Client: The target is phosphoribosyl-AMP cyclohydrolase: MALDPELTAQLKRNDDGLFAAVAQERSTGQVLMVAWMDDAALERTLATRRATYYSRSRQEYWVKGETSGHTQYVHDARLDCDGDTILLVVDQVGAACHTGNHSCFDTPSLSFEIDDGQTREEQAQARPGAAGAASS

The starting minibinder is: SLEEALKILKELKKEGKKYEVEPVMGAKNRALVWIRKGKKYYHPANSVEKEKAEEVKKLFEKDPVEAARKLGLKKVLVFEN

Structure prediction before any mutation:
Amino acid sequence: MALDPELTAQLKRNDDGLFAAVAQERSTGQVLMVAWMDDAALERTLATRRATYYSRSRQEYWVKGETSGHTQYVHDARLDCDGDTILLVVDQVGAACHTGNHSCFDTPSLSFEIDDGQTREEQAQARPGAAGAASS
Amino acid sequence: SLEEALKILKELKKEGKKYEVEPVMGAKNRALVWIRKGKKYYHPANSVEKEKAEEVKKLFEKDPVEAARKLGLKKVLVFEN
Repeated sequence: MALDPELTAQLKRNDDGLFAAVAQERSTGQVLMVAWMDDAALERTLATRRATYYSRSRQEYWVKGETSGHTQYVHDARLDCDGDTILLVVDQVGAACHTGNHSCFDTPSLSFEIDDGQTREEQAQARPGAAGAASS
Repeated sequence: SLEEALKILKELKKEGKKYEVEPVMGAKNRALVWIRKGKKYYHPANSVEKEKAEEVKKLFEKDPVEAARKLGLKKVLVFEN
């Protein structure tokens, strides 16, 4: 089944004809992973409810979890307001990430220069000795 | 591997039921070919050149095993909807 012409007109594709797809777990709201799609990958995803992506490095299409069993059944799909990203709302079986983590974002947090909910002034006043070093 | 892909496509031929081959156009110069037989989908993972999509469709319609050899397929995924 071909994509809706209105959808294809709204899609913004990069120089390789690709757009991003974000997989979000339906039950938890957790973002699981980001991957690439083109029109064919999206068409197959919408036709089958099986998340289908495009691998730039392998130059091939792939159906999530069809060899590992860590599948993504697609309950809903939405285009973002700028037209360059698809949200897939999925039931994830097992790990979404090749590392074995449930989410590809199950990684250590990045460091910020300022503590959550504080200004730089508040943070500096809380530190003994008033040294110029950043705190975390 | 091609050997694994040929095994899958030989089973497709053996079952004797009709199947449909659909070329699906991607962006730029690439496309995919998808085979549907009942509730099963056979997904050759390789992308193909868009200009050759109809030729590739006809190859799979005529003989999926020979199509796999000519295309040098490495992998065919099978799933059921």

Consultant: Every structure and binding outcome here is a computed prediction, not a measurement.

Client: The first round changes binder Val24 to Ser. This first-strand valine rests against target Ala40, Glu43 and Arg44. Would that disrupt binding?

Consultant: Yes, predicted binding suffers, and no reliable pose emerges. Serine is probably too small and polar to cover that patch of helix.

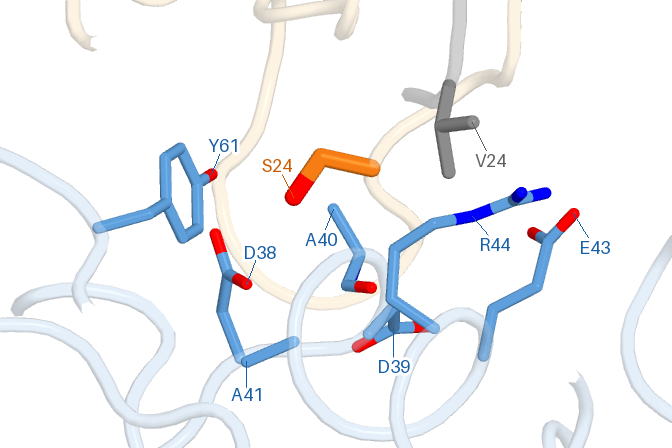
Val24 to Ser, with the old side chain gray, the new orange, and target residues including Ala40, Glu43 and Arg44 blue. Only one of the repeated predictions is pictured each time, with dashes for its possible hydrogen bonds; a bond that most other predictions lack is treated as absent in the text.

Client: Binder loop residue Lys28 hydrogen-bonds to target Asp15's backbone and touches Asp16. Does Lys28 to Ala make the binder less effective?

Consultant: Yes, it is predicted to be less effective, with uncertain placement. This acidic target loop may favor a long, positive side chain.

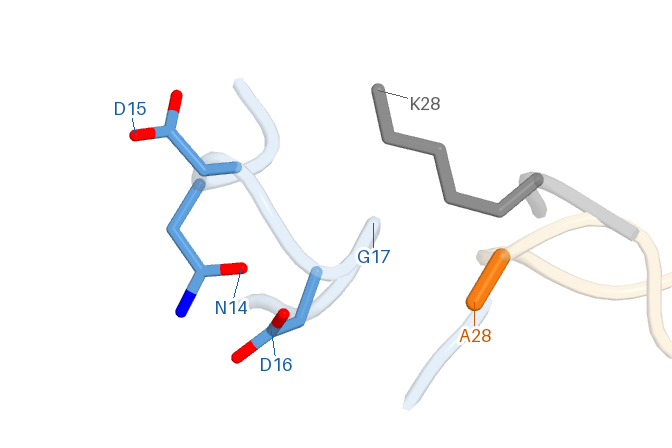
Lys28 to Ala, beside target Asp15 and Asp16.

Client: In the binder's first strand, Gly26 grazes target Asp38, Ala40 and Tyr61. Does Gly26 to Val outperform the current lead?

Consultant: No, it underperforms in the predictions and finds no clear pose. There may be little room for a branched side chain.

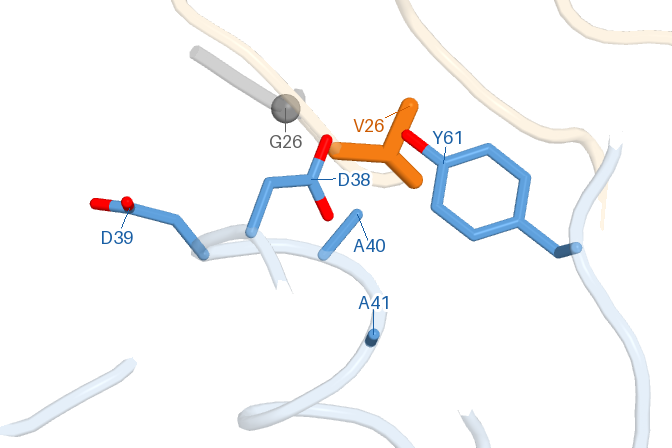
Gly26 to Val, near target Asp38, Ala40 and Tyr61.

Client: Next door, binder Ala27 sits against target Gly17. Would Ala27 to Tyr disrupt binding?

Consultant: Yes, modelled binding worsens and the docking becomes uncertain. The large ring probably crowds the target.

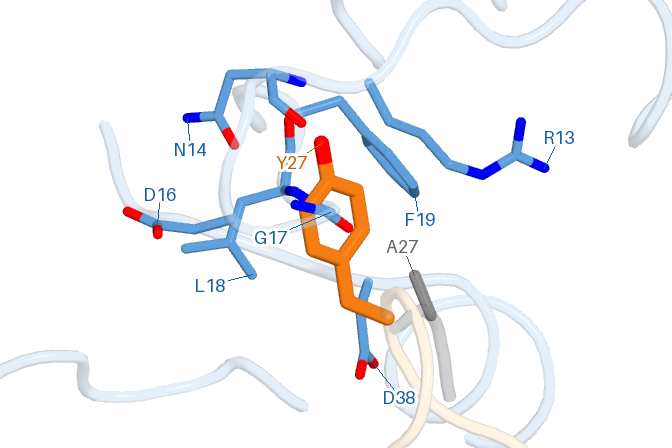
Ala27 to Tyr, near target Gly17, Leu18 and Asp38.

Client: On the binder's second strand, Trp34 lies against target Arg44 and Thr48. Does Trp34 to Gln make it less effective?

Consultant: Yes, weaker binding is expected, with no dependable pose. Perhaps a neutral amide gives up the ring's packing and offers nothing in exchange.

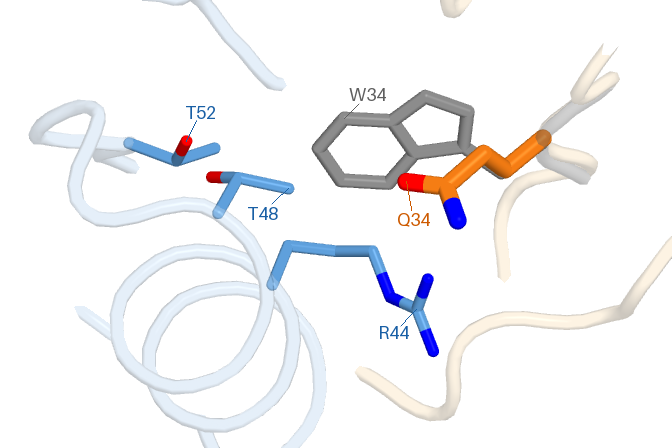
Trp34 to Gln, beside target Arg44 and Thr48.

Client: Binder Pro23, in the first strand, has no lasting target contact. Is it correct that Pro23 to Val outperforms the current lead?

Consultant: Correct, it is predicted to bind better and becomes the current lead. Valine makes no lasting contact either. Binder Ala27 gains contact with target Asp38, while binder Arg30 loses its salt bridge to that residue. Hydrogen bonds from binder Ala45 and Ser47 to target Tyr61 and Gln59 also disappear. These contacts don't explain the gain; valine may simply suit a strand better than proline.

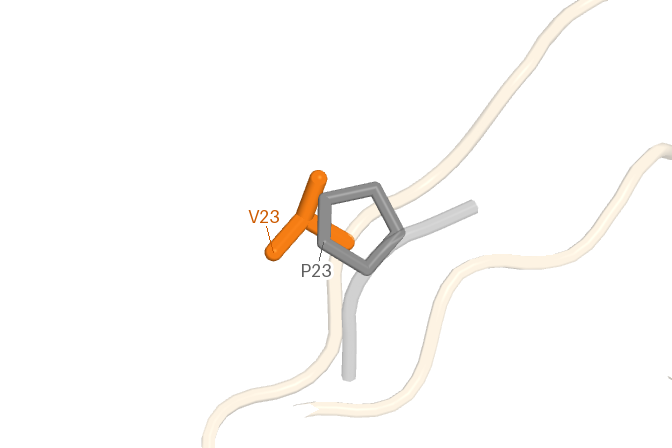
Pro23 to Val, with no target residue close enough to show.

Client: On the binder's third strand, His43 now touches target Arg44 and Thr48. Would His43 to Ile disrupt binding?

Consultant: Yes, predicted binding falls sharply, leaving no trustworthy pose. Histidine's flat, polar ring may fit against the arginine in a way isoleucine cannot.

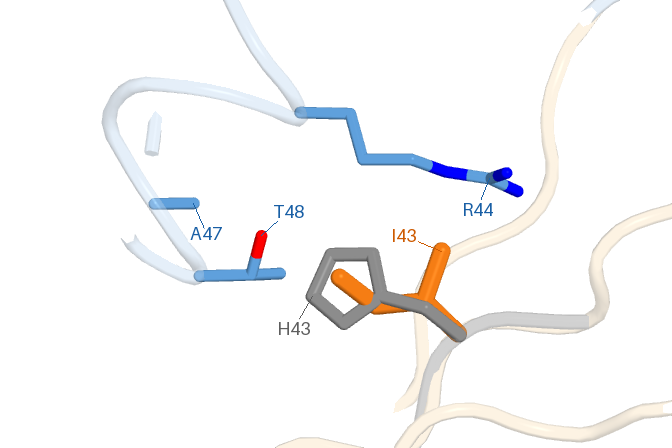
His43 to Ile, near target Arg44, Ala47 and Thr48.

Client: Binder Leu32, on the second strand, nestles against target Ala40, Arg44 and Tyr61. Does Leu32 to Trp make the design less effective?

Consultant: Yes, far less effective by prediction, with no settled placement. The bulky indole probably holds the two surfaces apart.

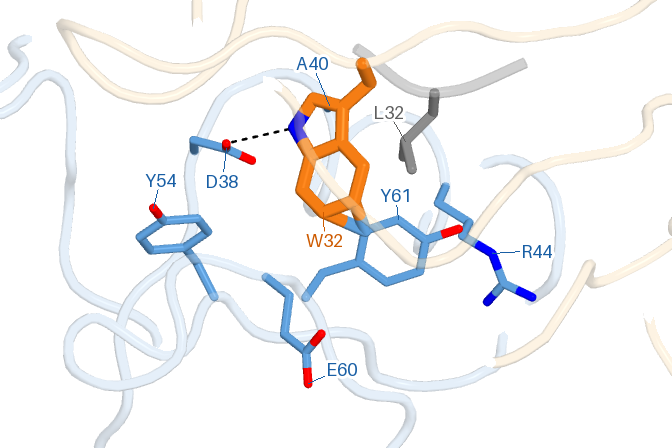
Leu32 to Trp, among target Ala40, Arg44 and Tyr61.

Client: Binder Val24 now contacts target Ala40 and Glu43. Does Val24 to Pro beat the current lead?

Consultant: No, it is computed to underperform badly and lacks a credible pose. Proline has no backbone amide hydrogen and may distort the strand facing the target helix.

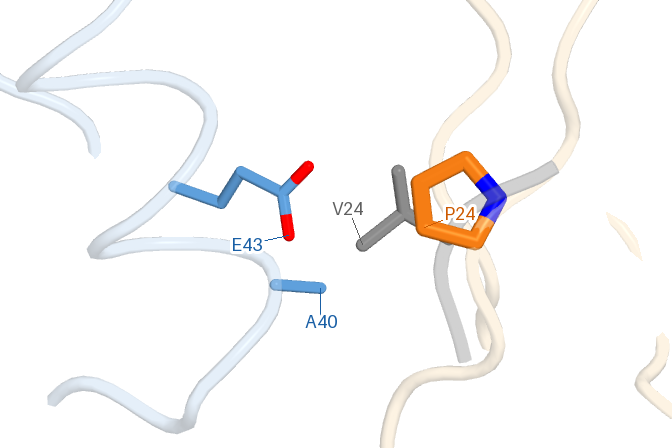
Val24 to Pro, beside target Ala40 and Glu43.

Client: On the binder's second strand, Arg30 only brushes target Glu60 and Tyr61. Would Arg30 to Tyr disrupt binding?

Consultant: Yes, expected binding drops and the pose is unresolved. Such faint contacts explain little, though a flexible, positive side chain may suit the acidic surroundings.

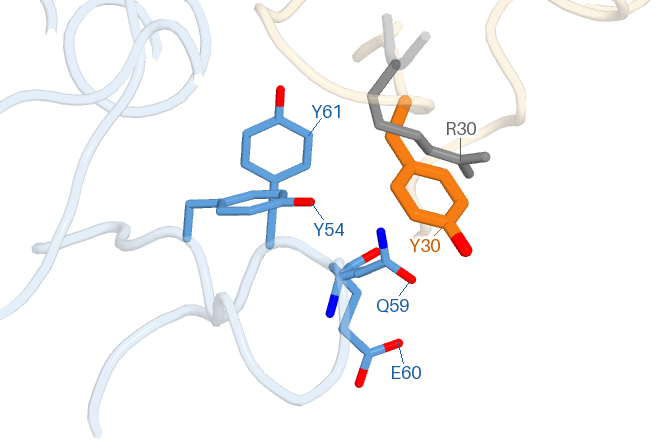
Arg30 to Tyr, near target Gln59, Glu60 and Tyr61.

Client: Binder Trp34 now leans on target Glu43 and Arg44. Does Trp34 to Tyr make the design less effective?

Consultant: No, it is predicted to be about equally effective, so the current lead stays. Tyrosine hydrogen-bonds to target Met1's backbone, possibly offsetting the lost packing.

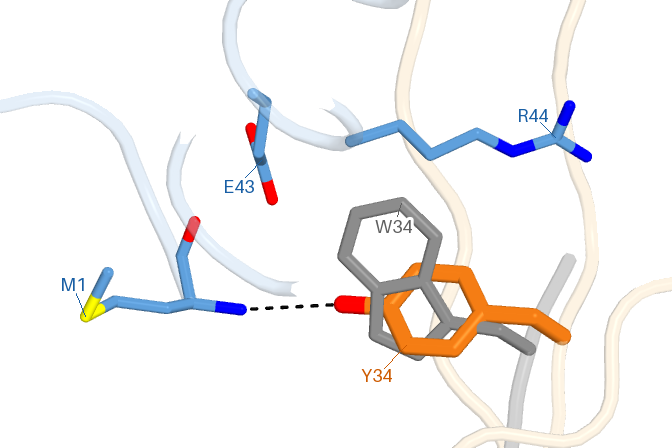
Trp34 to Tyr, near target Met1, Glu43 and Arg44.

Client: Binder Leu32 still meets target Ala40, Arg44 and Tyr61. Does Leu32 to Ala outperform the current lead?

Consultant: Yes, modelled binding improves, and the change is kept. Alanine touches only target Tyr61, but backbone hydrogen bonds now join binder Lys28 to target Asp16 and binder Ala45 to target Tyr61. Binder Ala27 trades target Gly17 for Tyr54, and binder Ser47 stops resting on target Tyr61. A smaller side chain plausibly lets the backbones settle closer.

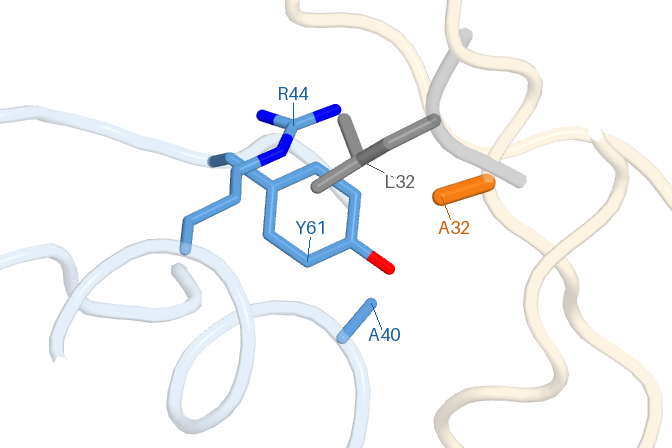
Leu32 to Ala, among target Ala40, Arg44 and Tyr61.

Client: Binder loop residue Ser47 hydrogen-bonds to target Tyr54 and the backbone of target Gln59. Would Ser47 to Lys disrupt binding?

Consultant: Yes, the predicted loss is severe, with no convincing pose. A long lysine probably cannot reproduce the short-range bonding of serine's hydroxyl.

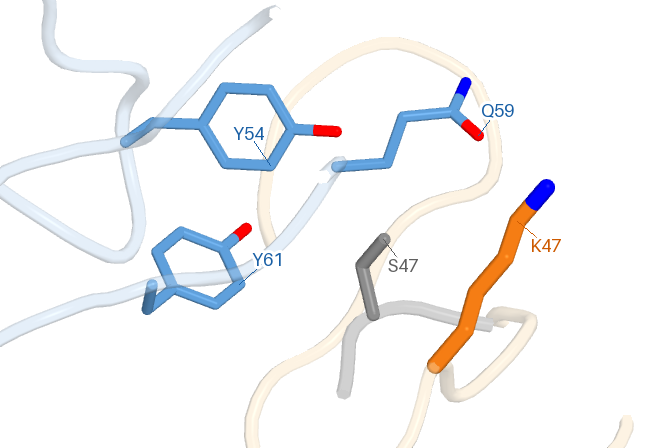
Ser47 to Lys, near target Tyr54, Gln59 and Tyr61.

Client: In the same binder loop, Asn46 skims target Gln59 and Glu60. Does Asn46 to Asp make the design less effective?

Consultant: No, computed binding is about equal, and the change is not kept. Aspartate sits near the like charge of target Glu60, but perhaps too loosely to matter.

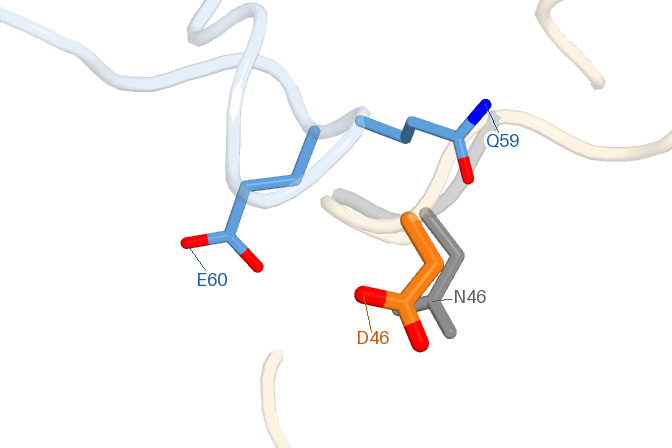
Asn46 to Asp, beside target Gln59 and Glu60.

Client: Binder Trp34 still rests on target Glu43 and Arg44. Is it correct that Trp34 to Asp outperforms the current lead?

Consultant: Correct, by a large predicted margin, and it becomes the current lead. Aspartate touches target Met1 and forms a salt bridge with target Arg44. Binder Arg30 also gains contact with target Gln59, and binder Tyr41 with target Ala47. The charge pairing, unavailable to glutamine or tyrosine, likely outweighs repulsion from nearby target Glu43.

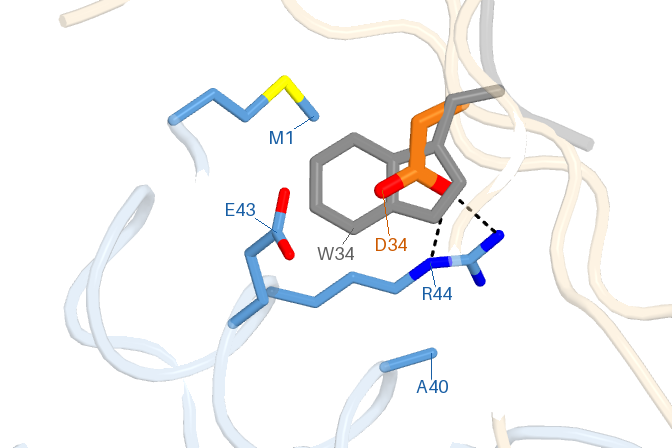
Trp34 to Asp, near target Met1, Glu43 and Arg44.

Client: Binder His43 also lies against target Arg44. Would His43 to Glu disrupt binding?

Consultant: Yes, modelled binding is much worse. Glutamate still touches that arginine, so the contacts don't explain it. As isoleucine also fares poorly, the ring itself may matter.

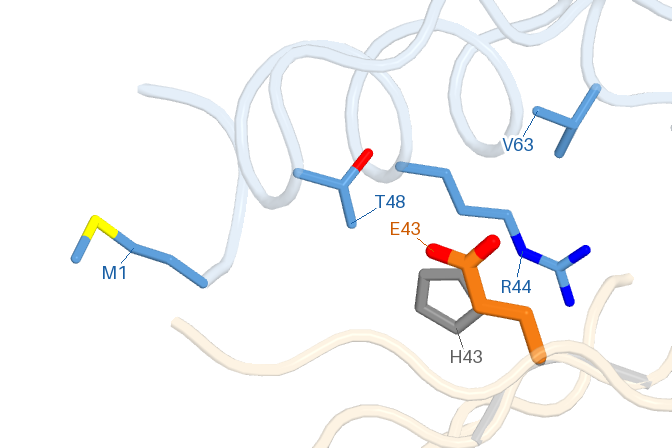
His43 to Glu, near target Arg44, Thr48 and Val63.

Client: Binder Asn46 remains in faint contact with target Gln59 and Glu60. Does Asn46 to Ile make the design less effective?

Consultant: No, expected performance is on par, and asparagine stays. Isoleucine grazes those residues and target Tyr61, while binder Ala27 picks up target Leu18. The side chain here seems to contribute little.

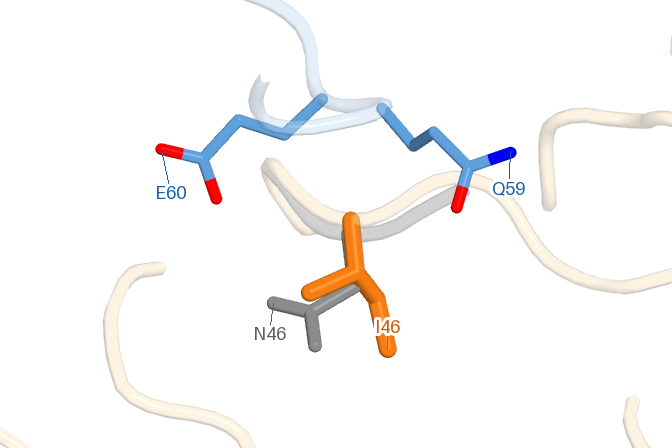
Asn46 to Ile, beside target Gln59 and Glu60.

Client: Binder Arg30 now lies against target Gln59. Does Arg30 to Val beat the current lead?

Consultant: No, it falls far behind in predicted binding, without a reliable pose. Like tyrosine, valine lacks arginine's charge and flexible reach, either of which may be needed.

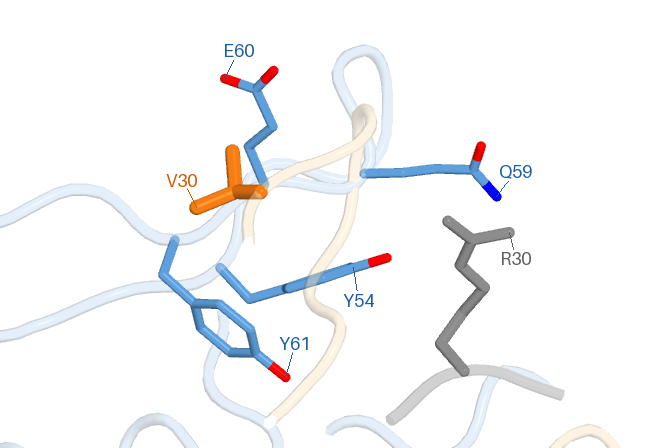
Arg30 to Val, near target Tyr54, Gln59 and Glu60.

Client: Binder Ala27 touches target Tyr54, and its backbone hydrogen-bonds to target Asp38. Would Ala27 to Pro disrupt binding?

Consultant: Yes, computed binding is much poorer. Proline contacts target Leu18, Asp38 and Tyr54, but the hydrogen bond vanishes, and binder Arg30 leaves target Gln59. Extra packing apparently cannot replace the missing backbone donor.

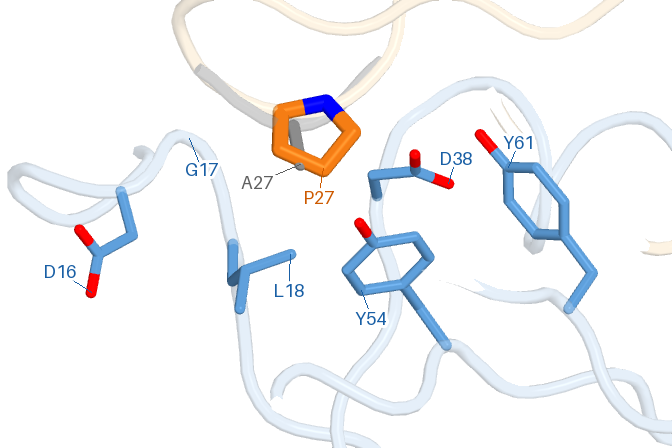
Ala27 to Pro, among target Leu18, Asp38 and Tyr54.

Client: Which design comes out best overall?

Consultant: The one combining Pro23 to Val, Leu32 to Ala and Trp34 to Asp. It is predicted to bind far better than the start, with a confidently modelled interface.

Its sequence is: SLEEALKILKELKKEGKKYEVEVVMGAKNRAAVDIRKGKKYYHPANSVEKEKAEEVKKLFEKDPVEAARKLGLKKVLVFEN

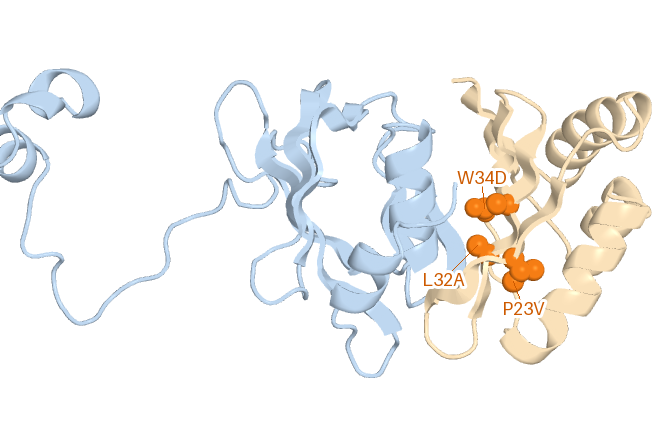
The final complex, with the target pale blue, the binder pale orange and the changed side chains as orange spheres.

Client: What does this target want from a binder?

Consultant: The predictions favor a close fit with well-placed charges. Facing the target helix, they favor binder Val24 against target Ala40 and Glu43, and an acidic Asp34 and the His43 ring around target Arg44. Small side chains at binder positions 26, 27, 32 and 47 appear to leave room for backbone hydrogen bonds to target Asp16, Asp38, Gln59 and Tyr61.

Elsewhere on the binder, long, positive Lys28 and Arg30 are preferred, as is strand-friendly Val23, while position 46 is tolerant. Binder Lys75, Leu77 and Phe79 cover the area around target Val63 and Glu66, though no round tests them.

The predictions argue against bulk at the small positions, proline at binder positions 23, 24 or 27, and assuming that any acid near target Arg44 will help.